Designing a minibinder against a Knr4/Smi1-like protein

The target is a Knr4/Smi1-like domain-containing protein from Pseudomonadota, possibly a single domain of it.

Target sequence: MKTYTLDDVAILIDKVNKYDDDIINFGTAENAVDDLLIEKAEKTLGLQFTSSYKSFLKNYKGGEIGGEEIFSIYGDCGEGIPAGDIVYRNLLDRKDGFATPEQLIVCDADFDETFYFDYTQFRDGECPLYVMLALGDCEYYASNFYEFLCKELKST

Starting binder sequence: MSEKERIRKILIEKIVPLIRELMKKYGGLFSEEQKRAVKEFIRVLVEHPEEFEPESLRRMLELFEAVKDDPAAFKFNLYYLARKVEMRRRRQ

This is the structural model for those sequences.
């Protein structure tokens, strides 16, 4: 059974960038998310972020793989909070009934496909990701965020 | 006009009237904020069809046909799509 790591993600990022450097648009570790921002987001949402997602936040911040946006912590950039801010998006989706408090929305793919962490299965600092489809159907996608990233990067 | 542009036009010319018809029927279920989001969604479909892949528009038409007789499902899915498009256009 393959256990994915941040190194596996980094290798795939390099492969994709060698093929076409316009596919991935992430930040860097120098401008990434620190622990204080993560702790504040966790407190606001009432969820402990997974170890694999925190590792991504600290090394890549957030951004895009092709047309898919992976959320991050951006905060208030002047007069507004970016649409890709994970706290803003999840509070909005909880208010509108598009997410439960046990679903952490983390990636927008196509207009009818959204990826989320299923916190009803949180264990040992990780939980699986599911894709939410139109009409509310949900399907298992990955066991943690490293596997999620590797699958998305391989699909490019 | 490319083939993709032609397909987008055909699908949008089916989608927008269907949404408008259903909004006449079920619009009372929507808050004023939600109605504003729906109006903006329709505007984007009409004025910026290039932002939607033809396959995505096909799924959208199929969705609204599937929920046209279910007011709660219509409201949920229309507002979900309107919100999703708004977020995509604000992307940073």
């Amino acid at each position: 059974m393959k256990t994915y790591t941040l190194d596996d993600v980094a290798i795939l990022i390099d492969k994709v960038n060698k093929y076409d450097d316009d596919i991935i648009n992430f930040g860097t570790a120098e401008n990434a998310v620190d622990d204080l921002l993560i702790e504040k987001a966790e407190k606001t949402l009432g969820l402990q972020f997974t170890s694999s997602y925190k590792s991504f936040l600290k090394n890549y911040k957030g951004g895009e793989i092709g047309g898919e946006e992976i959320f991050s912590i951006y905060g208030d950039c002047g007069e507004g909070i970016p649409a890709g801010d994970i706290v803003y998006r999840n509070l909005l989706d909880r208010k509108d009934g598009f997410a439960t408090p046990e679903q952490l929305i983390v990636c927008d793919a196509d207009f009818d496909e959204t990826f989320y962490f299923d916190y009803t299965q949180f264990r040992d600092g990780e939980c699986p990701l599911y894709v939410m489809l139109a009409l509310g159907d949900c399907e298992y996608y990955a066991s943690n965020f490293y596997e999620f990233l590797c699958k998305e990067l391989k699909s490019t | 006009m490319s083939e993709k542009e032609r397909i987008r036009k055909i699908l949008i010319e089916k989608i927008v009237p269907l949404i408008r018809e259903l909004m006449k029927k079920y619009g009372g279920l929507f808050s004023e904020e939600q109605k504003r989001a729906v109006k903006e969604f329709i505007r984007v479909l009409v004025e910026h069809p290039e932002e939607f892949e033809p396959e995505s528009l096909r799924r959208m038409l199929e969705l609204f046909e599937a929920v046209k007789d279910d007011p709660a499902a219509f409201k949920f899915n229309l507002y979900y799509l309107a919100r999703k498009v708004e977020m995509r256009r604000r992307r940073q």

All structures and outcomes here come from a structural model, so they are plausible predictions that no measurement has confirmed.

Step 1. With Y79L, K84L, M87F and R91H, the binder is predicted to bind much more weakly than the starting design. Binder K84 in helix 4 originally forms a salt bridge with target D108 and hydrogen-bonds to T114 and the backbone of D110, F111 and E113. Leucine can do neither. That loss is a plausible cause, but the edits come together and the model cannot place the variant reliably. The starting design remains the parent sequence.

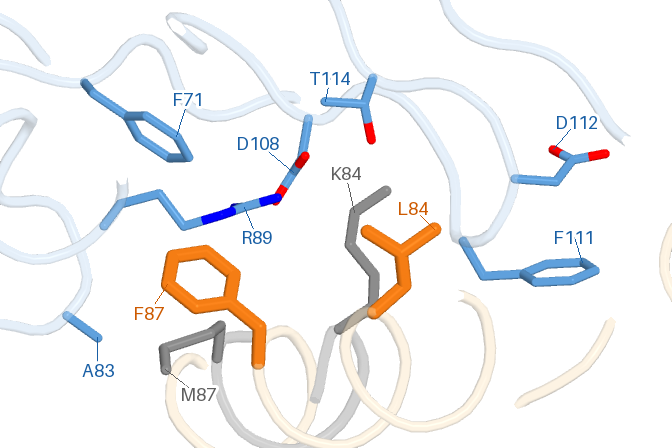
Binder edits K84L and M87F near target A83, R89, D108 and F111, with old side chains gray, new ones orange and target residues blue. Each close-up shows one of several predicted models, with close polar atoms joined by dashes; the text follows the consensus of the predictions, so the two can differ.

Step 2. E33M, Y79R, Y80D and R90K greatly reduce predicted binding. In the parent sequence, binder Y79 and Y80 both rest against target F98, and Y79 also lies against D96. Replacing these rings with charged groups may leave F98 without a suitable nonpolar partner. No dependable pose emerges to check this, and the edits are dropped.

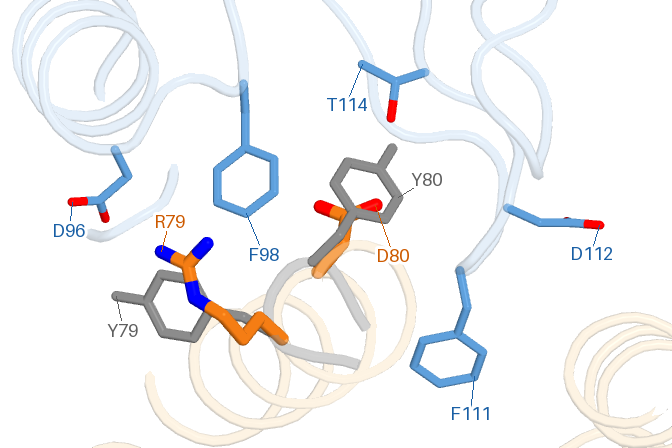
Binder edits Y80D and Y79R near target D96, F98 and T114.

Step 3. The combination A66K, F76Y, N77L and Y79W is predicted to bind more tightly. Binder K66 in helix 3 reaches target L135, which alanine did not, and L77 packs against it where asparagine only grazed it. Y76 keeps target F98 and adds L135, while W79 retains D96 and F98. Unedited binder V67 also joins in at L135. Better burial of this leucine probably helps, although no single edit can take the credit. The variant becomes the parent sequence.

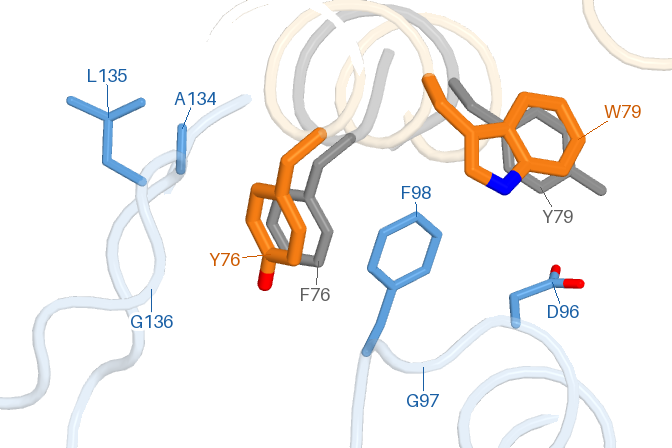
Binder edits F76Y and Y79W near target D96, F98 and L135.

Step 4. Y80G improves predicted binding. The binder's tyrosine packed against target F98 and A134 and hydrogen-bonded to T114, whereas glycine merely brushes F98. Elsewhere, binder Y76 gains target G136, and binder R83 trades packing on target L92 for a salt bridge with D93; binder R90 loses target A83. Removing the ring may let helix 4 settle into a better position, so even a side chain with good contacts can be worth losing. The edit is carried forward.

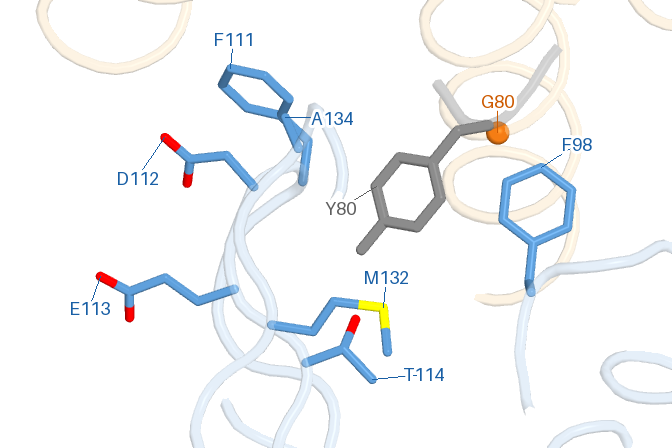
Binder edit Y80G near target F98, T114 and A134.

Step 5. Predicted binding is reduced by L63Y, R83K, K84M and M87I. Binder Y63 gains a hydrogen bond to target D112, but M84 keeps only the packing on F111 and loses all of the lysine's polar contacts. Binder K83 still pairs with target D96 but no longer with D93, and I87 scarcely reaches the target. The losses along helix 4 seem to outweigh the gain, and the parent sequence stays.

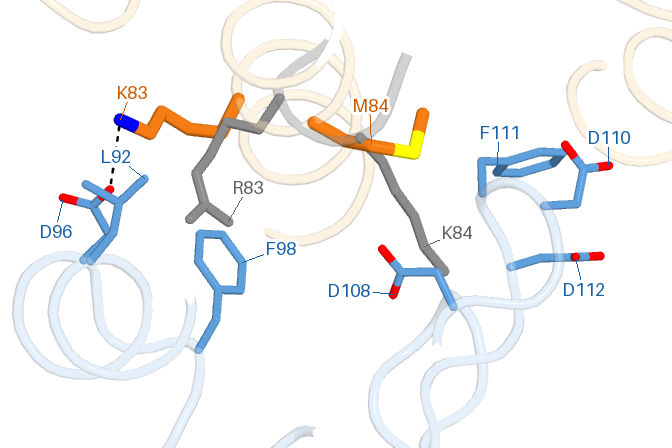
Binder edits K84M and R83K near target D96, D108, D110 and F111.

Step 6. I19V leaves predicted binding essentially unchanged. This position is in binder helix 1, where neither isoleucine nor the slightly smaller valine makes steady contact with the target. The edit is not kept.

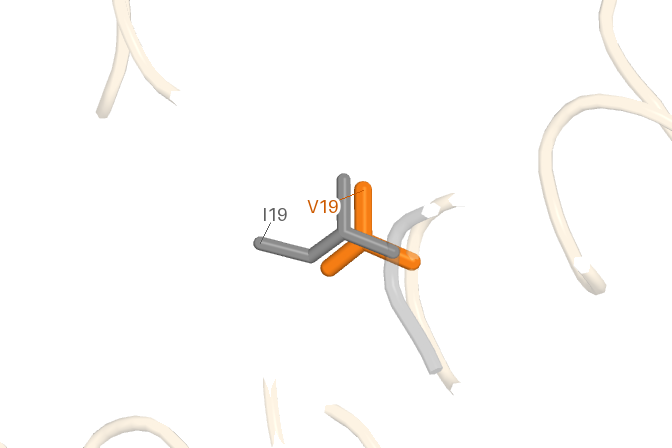
Binder edit I19V, with no target residue close enough to draw.

Step 7. With K39E, H48M, E51M and L78A, the binder is predicted to bind more tightly. These positions lie in helix 2, a loop and helix 4, and none has a steady target contact before or after. Binder R59 and L63 even lose their packing on target F111. The contacts do not explain the gain, which might arise within the binder's own fold. All four edits enter the parent sequence.

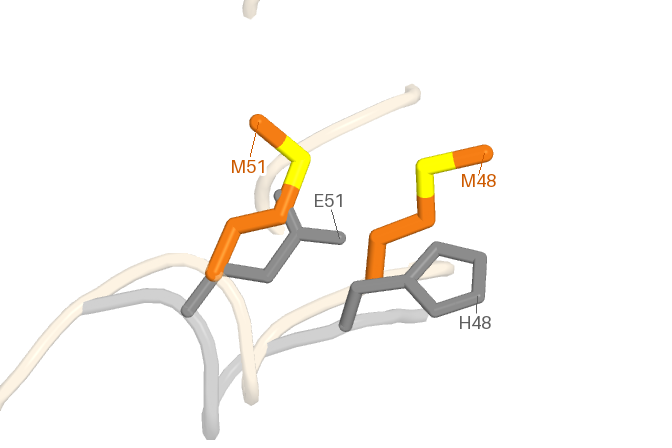
Binder edits E51M and H48M, with no target residue near enough to show.

Step 8. Y76P, W79D, R83I and R88H sharply reduce predicted binding. The pose changes, and binder positions 76 and 79 lose their hold on the target, including their shared packing on F98. Binder I83 cannot replace the salt bridges to target D93 and D96, and H88 lies on F111 instead of pairing with D110. Proline may also disturb helix 4, and aspartate would be a poor neighbor for target D96. The edits are discarded.

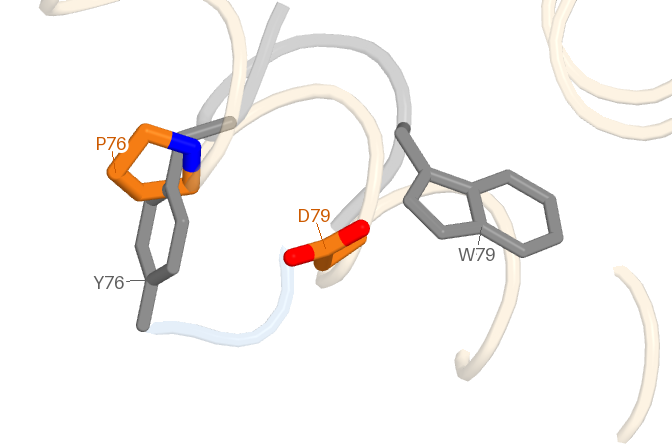
Binder edits Y76P and W79D, with the old binder laid onto the new pose and no target residue close enough to draw.

Step 9. The variant carrying R59F, R83I, M87H and R91L is predicted to bind far more weakly. Binder R59 had paired with target D110 and D112, R83 with D93 and D96, and R91 with E64 and E69. Their nonpolar replacements form no salt bridges, while binder H87 shifts from target A83 and R89 to L92. Losing so much positive charge against an acidic surface is the likely cause. The parent sequence is retained.

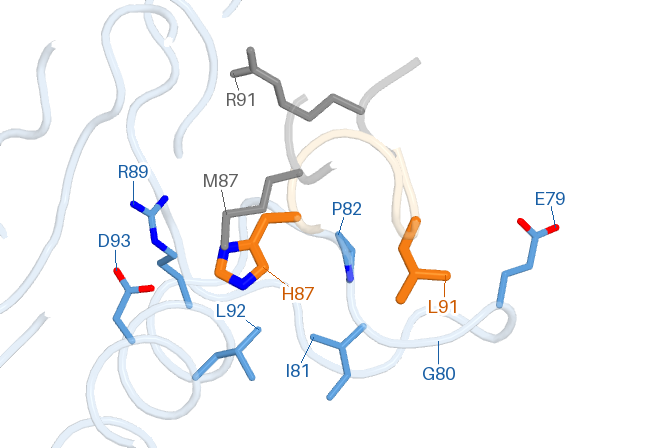
Binder edits M87H and R91L near target P82, R89, L92 and D93.

Step 10. Predicted binding is about the same after Y76F. The binder's phenylalanine still packs against target F98, L135 and G136, giving up only A134. The tyrosine hydroxyl therefore appears to contribute little, and either ring suits this nonpolar patch. The parent sequence keeps Y76.

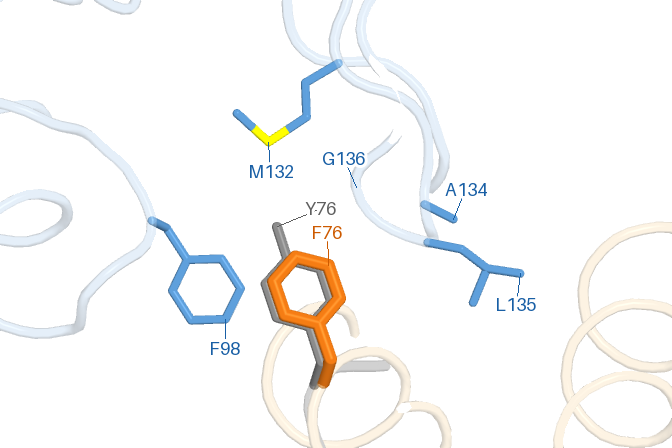
Binder edit Y76F near target F98, A134, L135 and G136.

Step 11. S56T, V67F, Y76F and R91K together greatly reduce predicted binding. Binder T56 preserves the hydrogen bond to target D110, and K91 still pairs with E64 and E69. However, binder F67 loses the valine's contact with target L135, as do unedited L63, K66 and L77, while F76 holds only F98 and L135. Since Y76F alone is neutral, a reasonable suspect is the bulky F67 disrupting the cluster around L135, though it is not tested alone. None of the edits is kept.

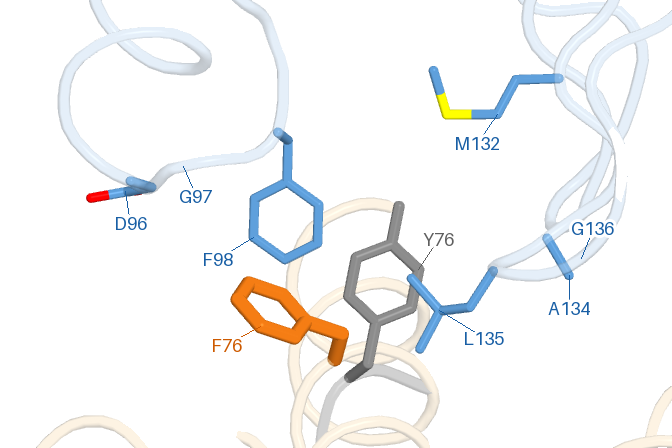
Binder edit Y76F near target F98, M132 and L135.

Step 12. With L63P, L81I, R83Q and R88M, the design is predicted to bind much more weakly. Binder P63 loses target L135, as does nearby K66, perhaps because proline distorts helix 3. Binder Q83 and M88 give up the salt bridges to target D93, D96 and D110, while I81 maintains the packing on F111. Either the nonpolar or the charged losses could be responsible. The parent sequence stands.

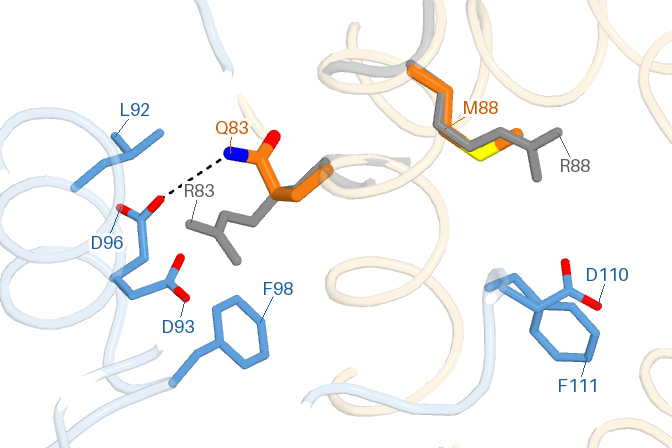
Binder edits R83Q and R88M near target D93, D96 and D110.

Step 13. I42E, S56D, Y76W and W79M bring a large reduction in predicted binding. Binder W76 adds packing on target M132 and a hydrogen bond to the A134 backbone, but M79 loses D96. Binder D56 lacks the serine's hydrogen bond to target D110, and binder R59 loses its salt bridge there, possibly because the new acid repels D110. E42 has no steady target contact but might unsettle helix 2. The edits are set aside.

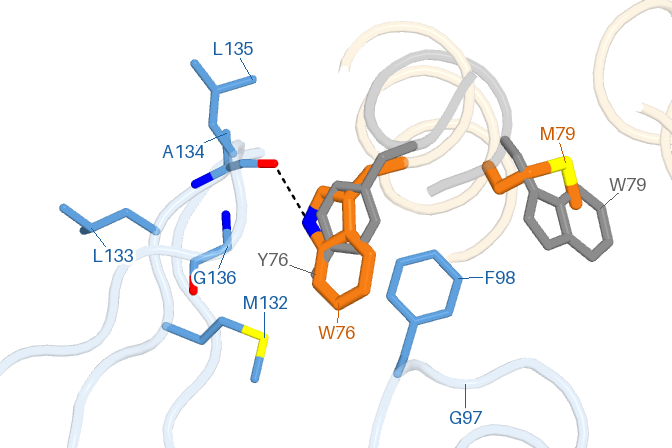
Binder edits Y76W and W79M near target F98, M132, A134 and L135.

Step 14. R90Q makes little difference to predicted binding. Binder R90 contacted the target in the starting design but no longer does so steadily, and glutamine only skims target A83. Unlike the arginines that form salt bridges, this one appears dispensable. The edit is not adopted.

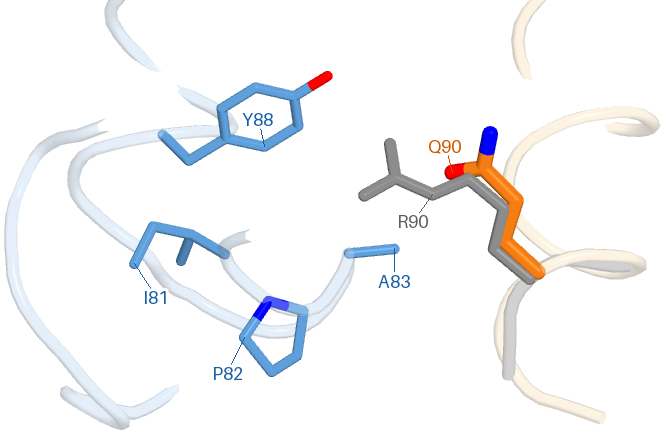
Binder edit R90Q near target I81, A83 and Y88.

Step 15. The binder with S56D, K66Q, G80W and R90L is predicted to bind more weakly. Binder W80 packs widely, against target F98, T114 and M132 through A134, and hydrogen-bonds to the F111 backbone. Binder K84, however, loses its own bond to that backbone. Binder D56 again gives up the hydrogen bond to target D110, Q66 hardly reaches L135, and L90 stays out of contact. The result fits the idea that bulk at position 80 is unhelpful, without isolating it. The parent sequence remains in place.

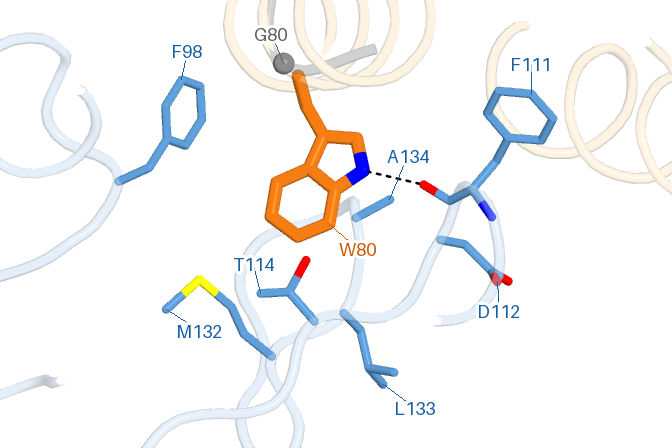
Binder edit G80W near target F98, F111, T114 and M132.

Step 16. M60N reduces predicted binding. In the parent sequence, this helix 3 methionine has no steady target contact, whereas asparagine packs on target F111 and hydrogen-bonds to D112. Binder L81 also gains target D112, but binder K66 loses L135 and Y76 loses A134. The new contacts may draw the binder away from the nonpolar patch, or methionine may support the fold better. The edit is dropped.

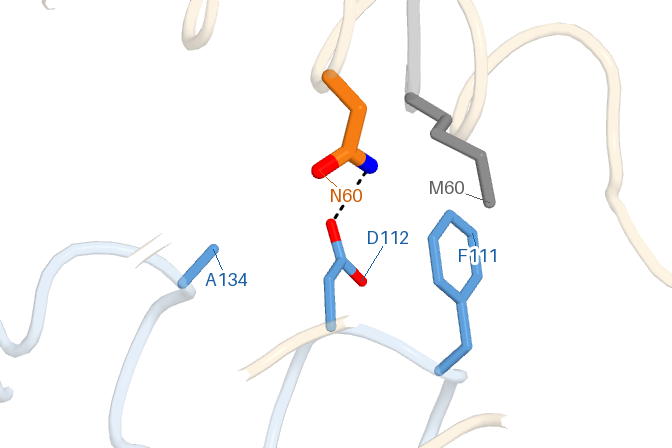
Binder edit M60N near target F111, D112 and A134.

The best design is the parent sequence from step 7, which is predicted to bind far more tightly than the start, through a confidently modelled interface. It carries K39E, H48M, E51M, A66K, F76Y, N77L, L78A, Y79W and Y80G.

Final binder sequence: MSEKERIRKILIEKIVPLIRELMKKYGGLFSEEQKRAVEEFIRVLVEMPEMFEPESLRRMLELFEKVKDDPAAFKYLAWGLARKVEMRRRRQ

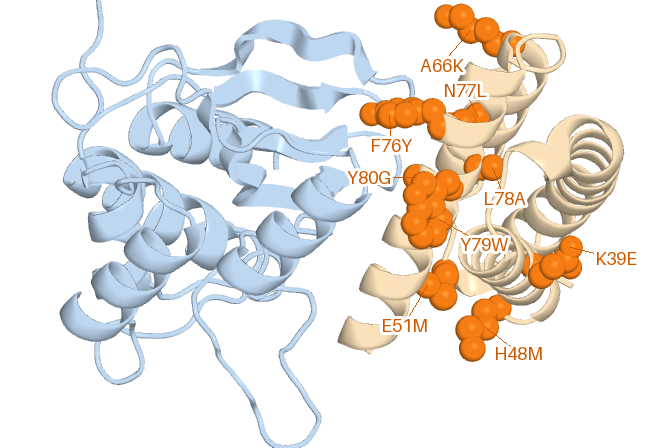
The whole final complex, with the target pale blue, the binder pale orange and side chains that differ from the start as orange spheres.

Against this target, the predictions favor nonpolar packing combined with well-placed positive charge, both supplied by helices 3 and 4. Binder L63, V67, L77 and K66, presumably through its aliphatic stem, surround target L135. Tyrosine or phenylalanine at binder position 76 spans target L135 and F98, and binder W79 covers F98 and D96. Binder L81 lies on target F111, and binder M87 on target A83 and R89. At binder position 80, glycine is preferred to the larger residues tried.

For the acidic surface, the predictions favor binder K84, which pairs with target D108 and donates hydrogen bonds to the neighboring backbone. They also favor binder R83 facing target D93 and D96, binder R59 and R88 around target D110 and D112, and binder R91 beside target E64 and E69. Binder S56 supplies a hydrogen bond to target D110. Most evidence for these positions comes from grouped edits, so their individual importance is uncertain.

The predictions argue against neutralizing those charges, placing aspartate at binder position 56 or 79, putting proline in the interface helices, or using asparagine at 60. Bulk at 67 is also suspect. A new contact is favored only when the rest of the interface does not pay too much for it.